Interviewer: What surface does this nanobody cover on its target, the UPF0102 protein Clole_2293 from Eubacteriales? Here are the two chains.

Target: MSFTPKREGISNKRLLGTQYELLAIAYLEAKHYTILEHSYRCRFGEIDIIAKDDEYIVFVEVKYRKRVDYGYPREAVDYKKRQHILRTAMYYLRTKIGYEVASRFDVIEILETSITHLEAAF

Starting nanobody: QLQLVESGGGLVQPGGSLRLSCAASGFTFSERFMAWVRQPHGKGLEYIATIIASGSAMYYSDSVKGRFTISRDNAKNTLYLQMNSLKPEDTAMYYCARLSFEGRLIKRYKGQGTQVTVSS

A model of the two together, with the target as the first chain:
Amino acid sequence: MSFTPKREGISNKRLLGTQYELLAIAYLEAKHYTILEHSYRCRFGEIDIIAKDDEYIVFVEVKYRKRVDYGYPREAVDYKKRQHILRTAMYYLRTKIGYEVASRFDVIEILETSITHLEAAF
Amino acid sequence: QLQLVESGGGLVQPGGSLRLSCAASGFTFSERFMAWVRQPHGKGLEYIATIIASGSAMYYSDSVKGRFTISRDNAKNTLYLQMNSLKPEDTAMYYCARLSFEGRLIKRYKGQGTQVTVSS
Repeated sequence: MSFTPKREGISNKRLLGTQYELLAIAYLEAKHYTILEHSYRCRFGEIDIIAKDDEYIVFVEVKYRKRVDYGYPREAVDYKKRQHILRTAMYYLRTKIGYEVASRFDVIEILETSITHLEAAF
Repeated sequence: QLQLVESGGGLVQPGGSLRLSCAASGFTFSERFMAWVRQPHGKGLEYIATIIASGSAMYYSDSVKGRFTISRDNAKNTLYLQMNSLKPEDTAMYYCARLSFEGRLIKRYKGQGTQVTVSS
């Protein structure tokens, strides 16, 4: 008798990622941010959450880290992903806003025991 | 078919306690993050507490941190809110909520609510 672990389907990963994005949205709303978009996508890339904090348009990357992943050595958002986010943000500002506005890029890192909000993380 | 039914509200004096319950049906409760939101009369909805699917992590707004405790019983499909050290500003309709994405929309499924009134 042999047991082969079955690979969990893509829907389980997507559901979990969606739940953590929704948690980040609830977190931001509790801090009185207004949510403008989620999962905004254009030909240049994707942004998890676009929000407004007072005068700022805030582009948010959501990261979930389990405790077992503690000690991961890399930056929250790598260089290539940062470039895609920047280009996507510029497209959003030009097409959806249409005027000069203050903006910043935030990271929300969710651990099982805490949420860390890194304002202006890049 | 999704249903969220809140109960346990009432009139209580400042400093008192209440425990709210929310019975959930029509979806797989144990796979979903759940929240409590409240709406003071004439004001918008305020998210006050969120709990992950397993129940092992909880997140609170500053207005209730240290006073309220969210919990869940996945075997009973029930969400709870223990409210201690109640203040008059906690007076509101309290809703059990589940957030969902429907395309570009953020849908906030909530029940009919249960009234909590804190009055001296």

Designer: It covers one face of a target helix, including Q19, L22, L23, I25 and E29, flanked by H38 on one side and E112 and I115 on the other. Numbering runs sequentially along each chain, with no antibody scheme. Every structure and binding effect here is predicted, and nothing is measured.

Interviewer: How does the first round go, with L99→D/I106→A in the binder?

Designer: It is predicted to impair binding severely. Originally L99 rests on target L22, and I106 on target I25 and I35. The variant cannot be placed reliably, so its contacts are unknown. Adding a charge and shortening a side chain probably suits this hydrophobic patch poorly. The starting design stays.

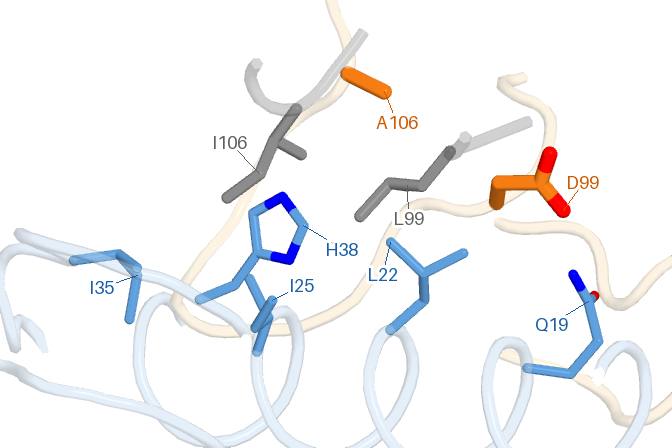
L99→D/I106→A laid onto the earlier pose, with old side chains gray, new ones orange, and target Q19, L22, I25, I35 and H38 blue. These views use one predicted model apiece and draw its polar contacts as dashes; the text counts only contacts that most of the models share.

Interviewer: What about S54→D/S100→A?

Designer: That is computed to be favorable, and it becomes the best design so far. Position 54 has no lasting target contact either way, and position 100 only grazes target L22. The binder shifts, however: I52 gains target Q19 and Y20, F33 trades target Y20 for L22, and Y47 and T50 lose their packing. The benefit may be indirect, and neither edit can be credited alone.

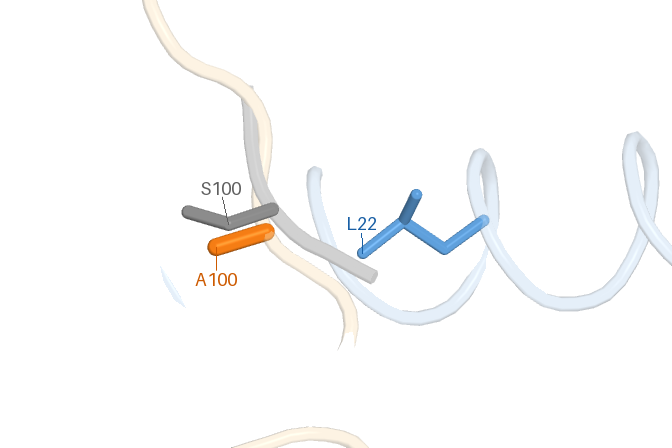
S100→A beside target L22.

Interviewer: On that background, what does I52→L/Y59→E do?

Designer: It is predicted to destabilize the complex greatly and is dropped. I52 sits against target Q19 and Y20, while Y59 spreads over target L23, A26, Y27, A30 and I115. No dependable pose emerges afterward. Glutamate is plausibly a poor substitute for a ring on that largely nonpolar surface, though the leucine may also contribute.

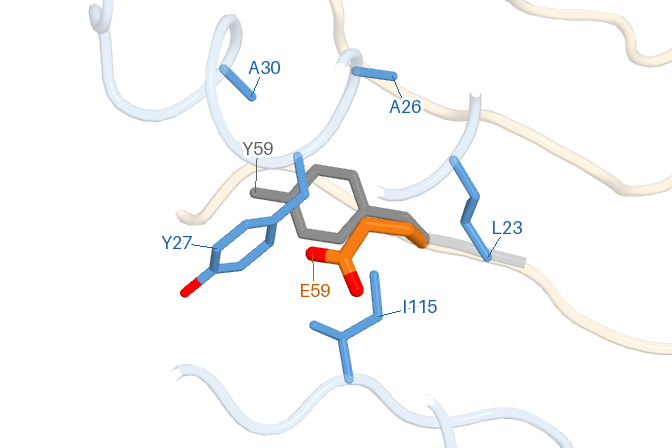
Y59→E with target L23, A26, Y27, A30 and I115.

Interviewer: And L105→D?

Designer: It is far superior by the score and is carried forward. Both leucine and aspartate only brush target H38, so local contacts don't explain it. Elsewhere, binder Y47 takes over target A26 from Y59, and also packs against target E29 and hydrogen-bonds to it.

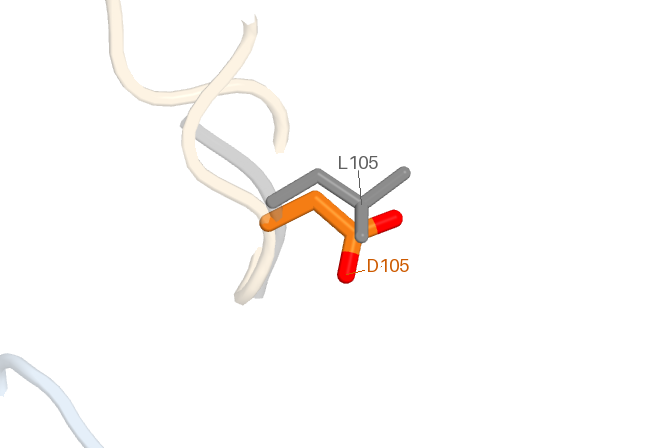
L105→D, with no target residue near enough to draw.

Interviewer: How does S56→N/I106→L compare with that design?

Designer: It is computed to be strongly unfavorable. Position 56 is marginal to the interface with either residue. I106 leans on target I25, whereas leucine only skims target L22 and I25, and binder Y47 loses its hydrogen bond to target E29. Isoleucine's branching may fit better, but this round doesn't isolate it.

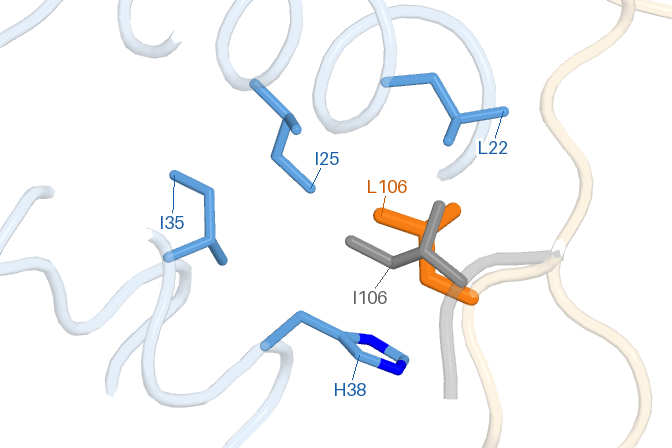
I106→L among target L22, I25, I35 and H38.

Interviewer: What happens with I52→M alone?

Designer: Binding is predicted to be greatly impaired. Methionine still reaches target Q19 and Y20, but other contacts go: binder E31 and Y47 lose hydrogen bonds to target Q19 and E29, respectively, and binder A57 leaves target Y20. I infer that this site needs isoleucine's compact, branched shape as well as its hydrophobicity.

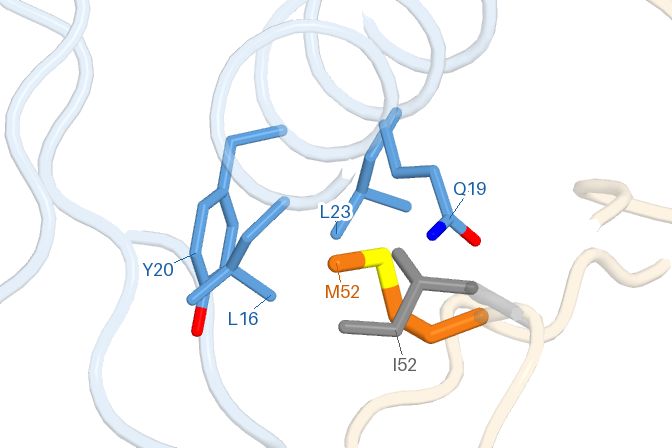
I52→M with target L16, Q19, Y20 and L23.

Interviewer: And the pair A57→N/F101→Q?

Designer: It is predicted to be highly deleterious. The F101 ring lies among target T18, E21, L22, I25 and H38. Glutamine keeps only H38, adding a hydrogen bond to it. At position 57, asparagine retains target E112 but loses Y20, and the binder shifts. The new bond apparently cannot repay so much lost packing.

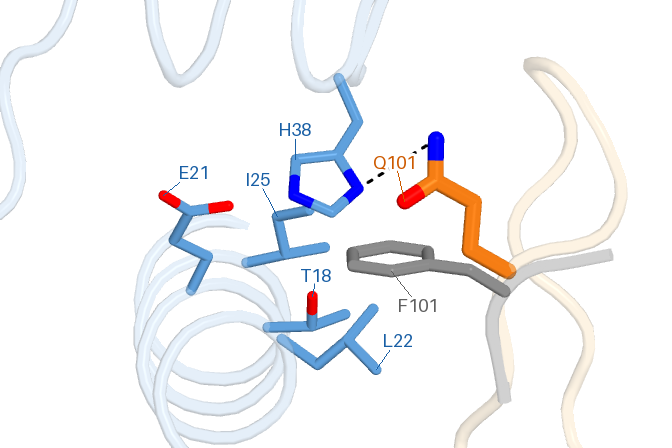
F101→Q with target T18, E21, L22, I25 and H38.

Interviewer: What does E31→S do?

Designer: It is predicted to be neutral, so the best design so far keeps E31. Serine gives up glutamate's packing against target L15 but preserves the backbone hydrogen bond to target Q19. That suggests the side-chain contact adds little.

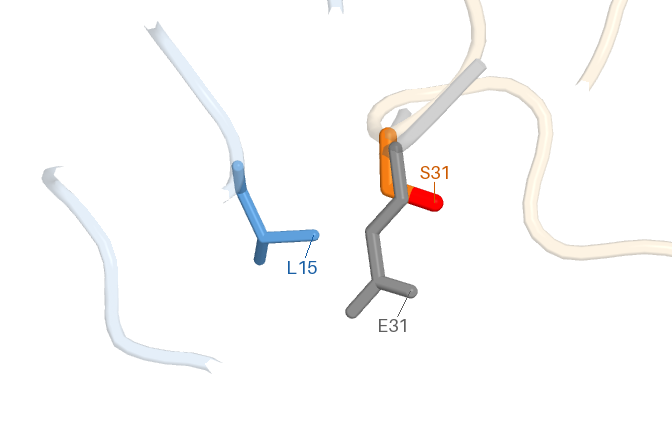
E31→S beside target L15.

Interviewer: How about F101→L/I106→V?

Designer: That pair is far inferior by the score. Leucine holds target T18, L22 and H38 but loses E21 and I25, and valine hardly reaches target I25, where isoleucine packs. Binder Y47 also parts from target E29. Both replacements are hydrophobic but smaller, so together they probably leave the patch underfilled.

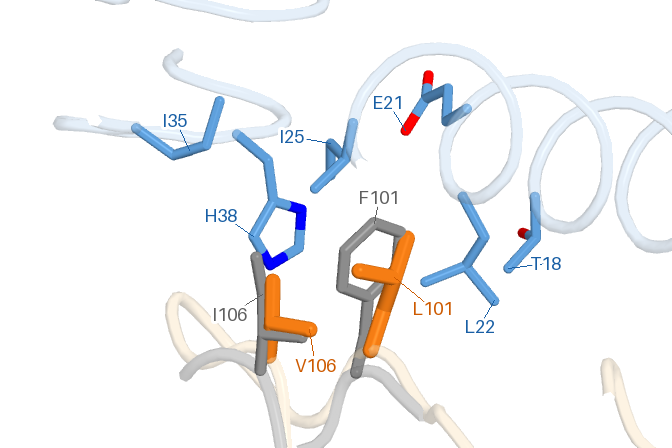
F101→L/I106→V with target T18, E21, L22, I25, I35 and H38.

Interviewer: What comes of I52→Q/M58→F?

Designer: It is predicted to destabilize the complex substantially. Glutamine still meets target Q19 and Y20, and phenylalanine still meets target T113. But the main-chain hydrogen bond between position 58 and target E112 disappears, as do the contacts of binder A57 with target Y20 and binder Y47 with target E29. The resemblance to I52→M suggests position 52 bears some of the cost.

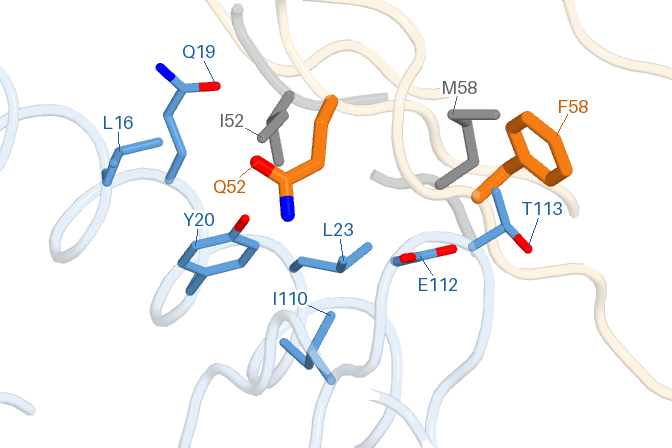
I52→Q/M58→F with target residues including Q19, Y20, E112 and T113.

Interviewer: And R108→K?

Designer: It is computed to be unfavorable. Both residues form a salt bridge with target E29, so the contacts offer no clear cause. Arginine's broader charged group may engage the carboxylate better.

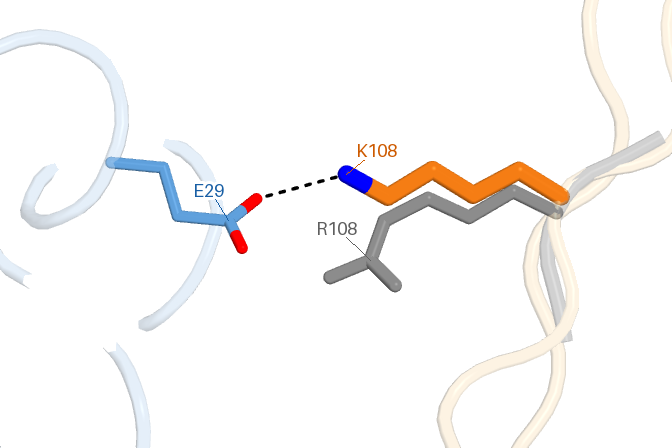
R108→K beside target E29.

Interviewer: How does A53→Q fare?

Designer: It is predicted to impair binding. Alanine makes a backbone hydrogen bond to target Q19, whereas glutamine loses it and only grazes target L16. The binder moves, gaining some packing through F33 and T50 but losing the hydrogen bonds from its E31 and Y47. A longer side chain may keep this loop from sitting close to the helix.

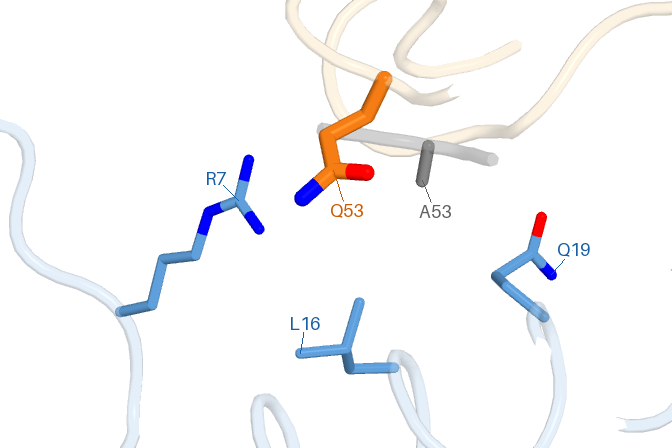
A53→Q with target R7, L16 and Q19.

Interviewer: What about T50→A?

Designer: It is about level by the score and isn't adopted. Either residue makes only glancing contact with target L23 and A26. Binder Y59 regains target A26, with no evident benefit.

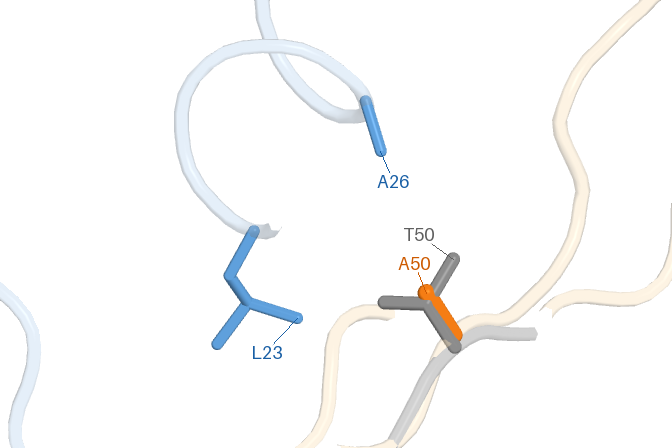
T50→A near target L23 and A26.

Interviewer: What is the effect of I52→A/L99→Y?

Designer: It is predicted to be strongly deleterious. Alanine gives up isoleucine's hold on target Q19 and Y20. Where L99 only brushes target L22, tyrosine packs against target A26 and hydrogen-bonds to E29. Binder Y47 loses its own bond to that glutamate, and binder M58 leaves target E112 and T113. These losses seem to outweigh the gains, even with extra packing from binder Y47 and I106.

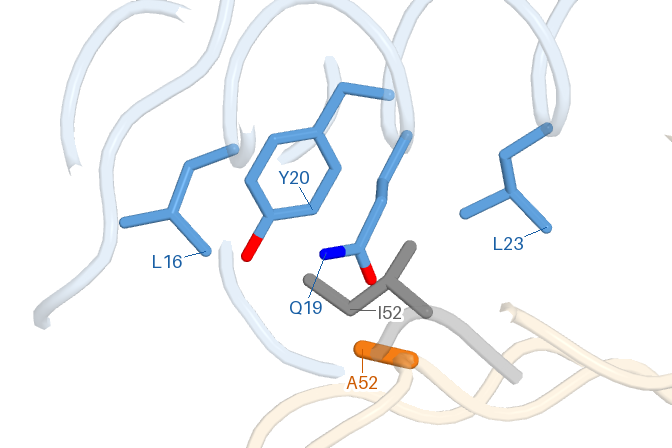
I52→A with target L16, Q19, Y20 and L23.

Interviewer: And A53→E/A57→R?

Designer: It is inferior by the score. Arginine keeps target E112 and replaces alanine's packing against target Y20 with a hydrogen bond. Glutamate at 53 behaves like the earlier glutamine, losing the bond to target Q19 and skimming L16 as the binder shifts. That again suggests a small residue belongs at 53.

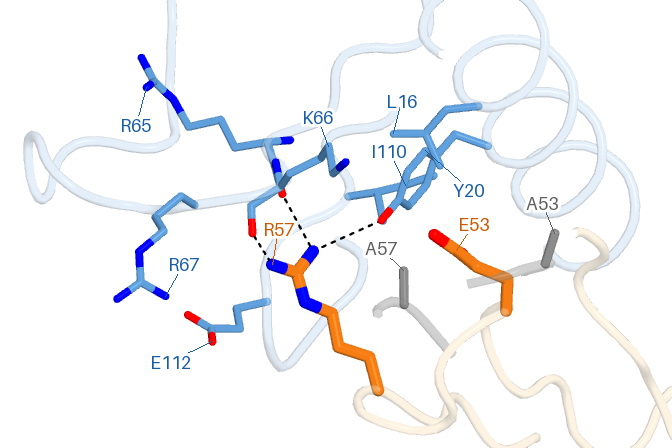
A53→E/A57→R with target residues including L16, Y20 and E112.

Interviewer: How does R32→S/L99→I do?

Designer: It is predicted to improve binding, and both edits are kept. Before and after, position 32 lightly touches target Q19 and position 99 lightly touches target L22. The contacts don't explain the gain or show which edit supplies it.

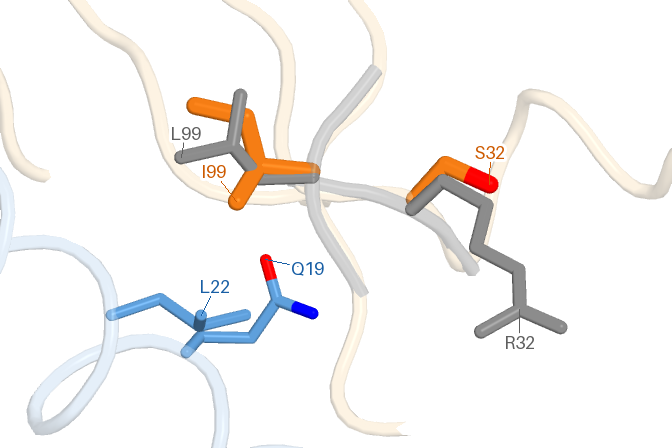
R32→S/L99→I near target Q19 and L22.

Interviewer: Which design ranks highest overall?

Designer: The one carrying R32→S/S54→D/L99→I/S100→A/L105→D. It is far superior to the start by the score, and its interface is predicted with confidence.

Its sequence: QLQLVESGGGLVQPGGSLRLSCAASGFTFSESFMAWVRQPHGKGLEYIATIIADGSAMYYSDSVKGRFTISRDNAKNTLYLQMNSLKPEDTAMYYCARIAFEGRDIKRYKGQGTQVTVSS

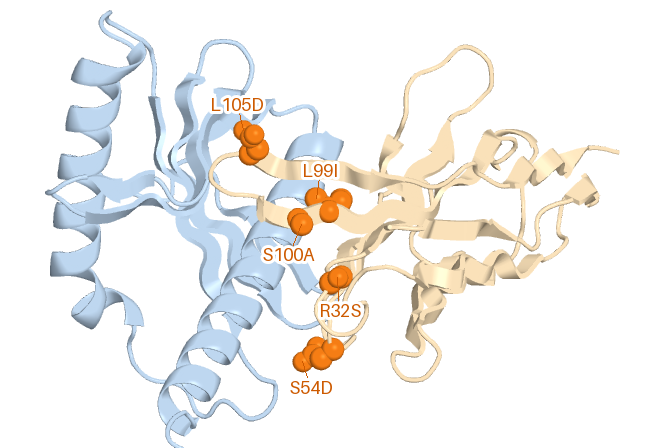
The whole final complex, with the target pale blue, the binder pale orange, and side chains that differ from the start as orange spheres.

Interviewer: So what does this target want from a binder?

Designer: The predictions favor closely fitted nonpolar side chains along the helix: isoleucine at 52 against target Q19, Y20 and L23, tyrosine at 59 over target L23, Y27, A30 and I115, and phenylalanine at 101 with isoleucine at 106 around target I25. Of these, only position 52 is tested alone. They also favor alanine at 53 and, less certainly, at 57.

Polar contacts surround that core. Target E29 pairs with binder Y47 and R108, where arginine is preferred to lysine. Backbone hydrogen bonds tie binder E31 and A53 to target Q19, binder M58 to target E112, and binder G103 and R104 to target H38. Binder D62 and R104 form modelled salt bridges with target K31 and E37, though no edit probes them.

The predictions disfavor shrinking or reshaping the core side chains, making them polar, or lengthening position 53. The favored edits all lie where direct contact is slight or absent, most clearly aspartate at 105.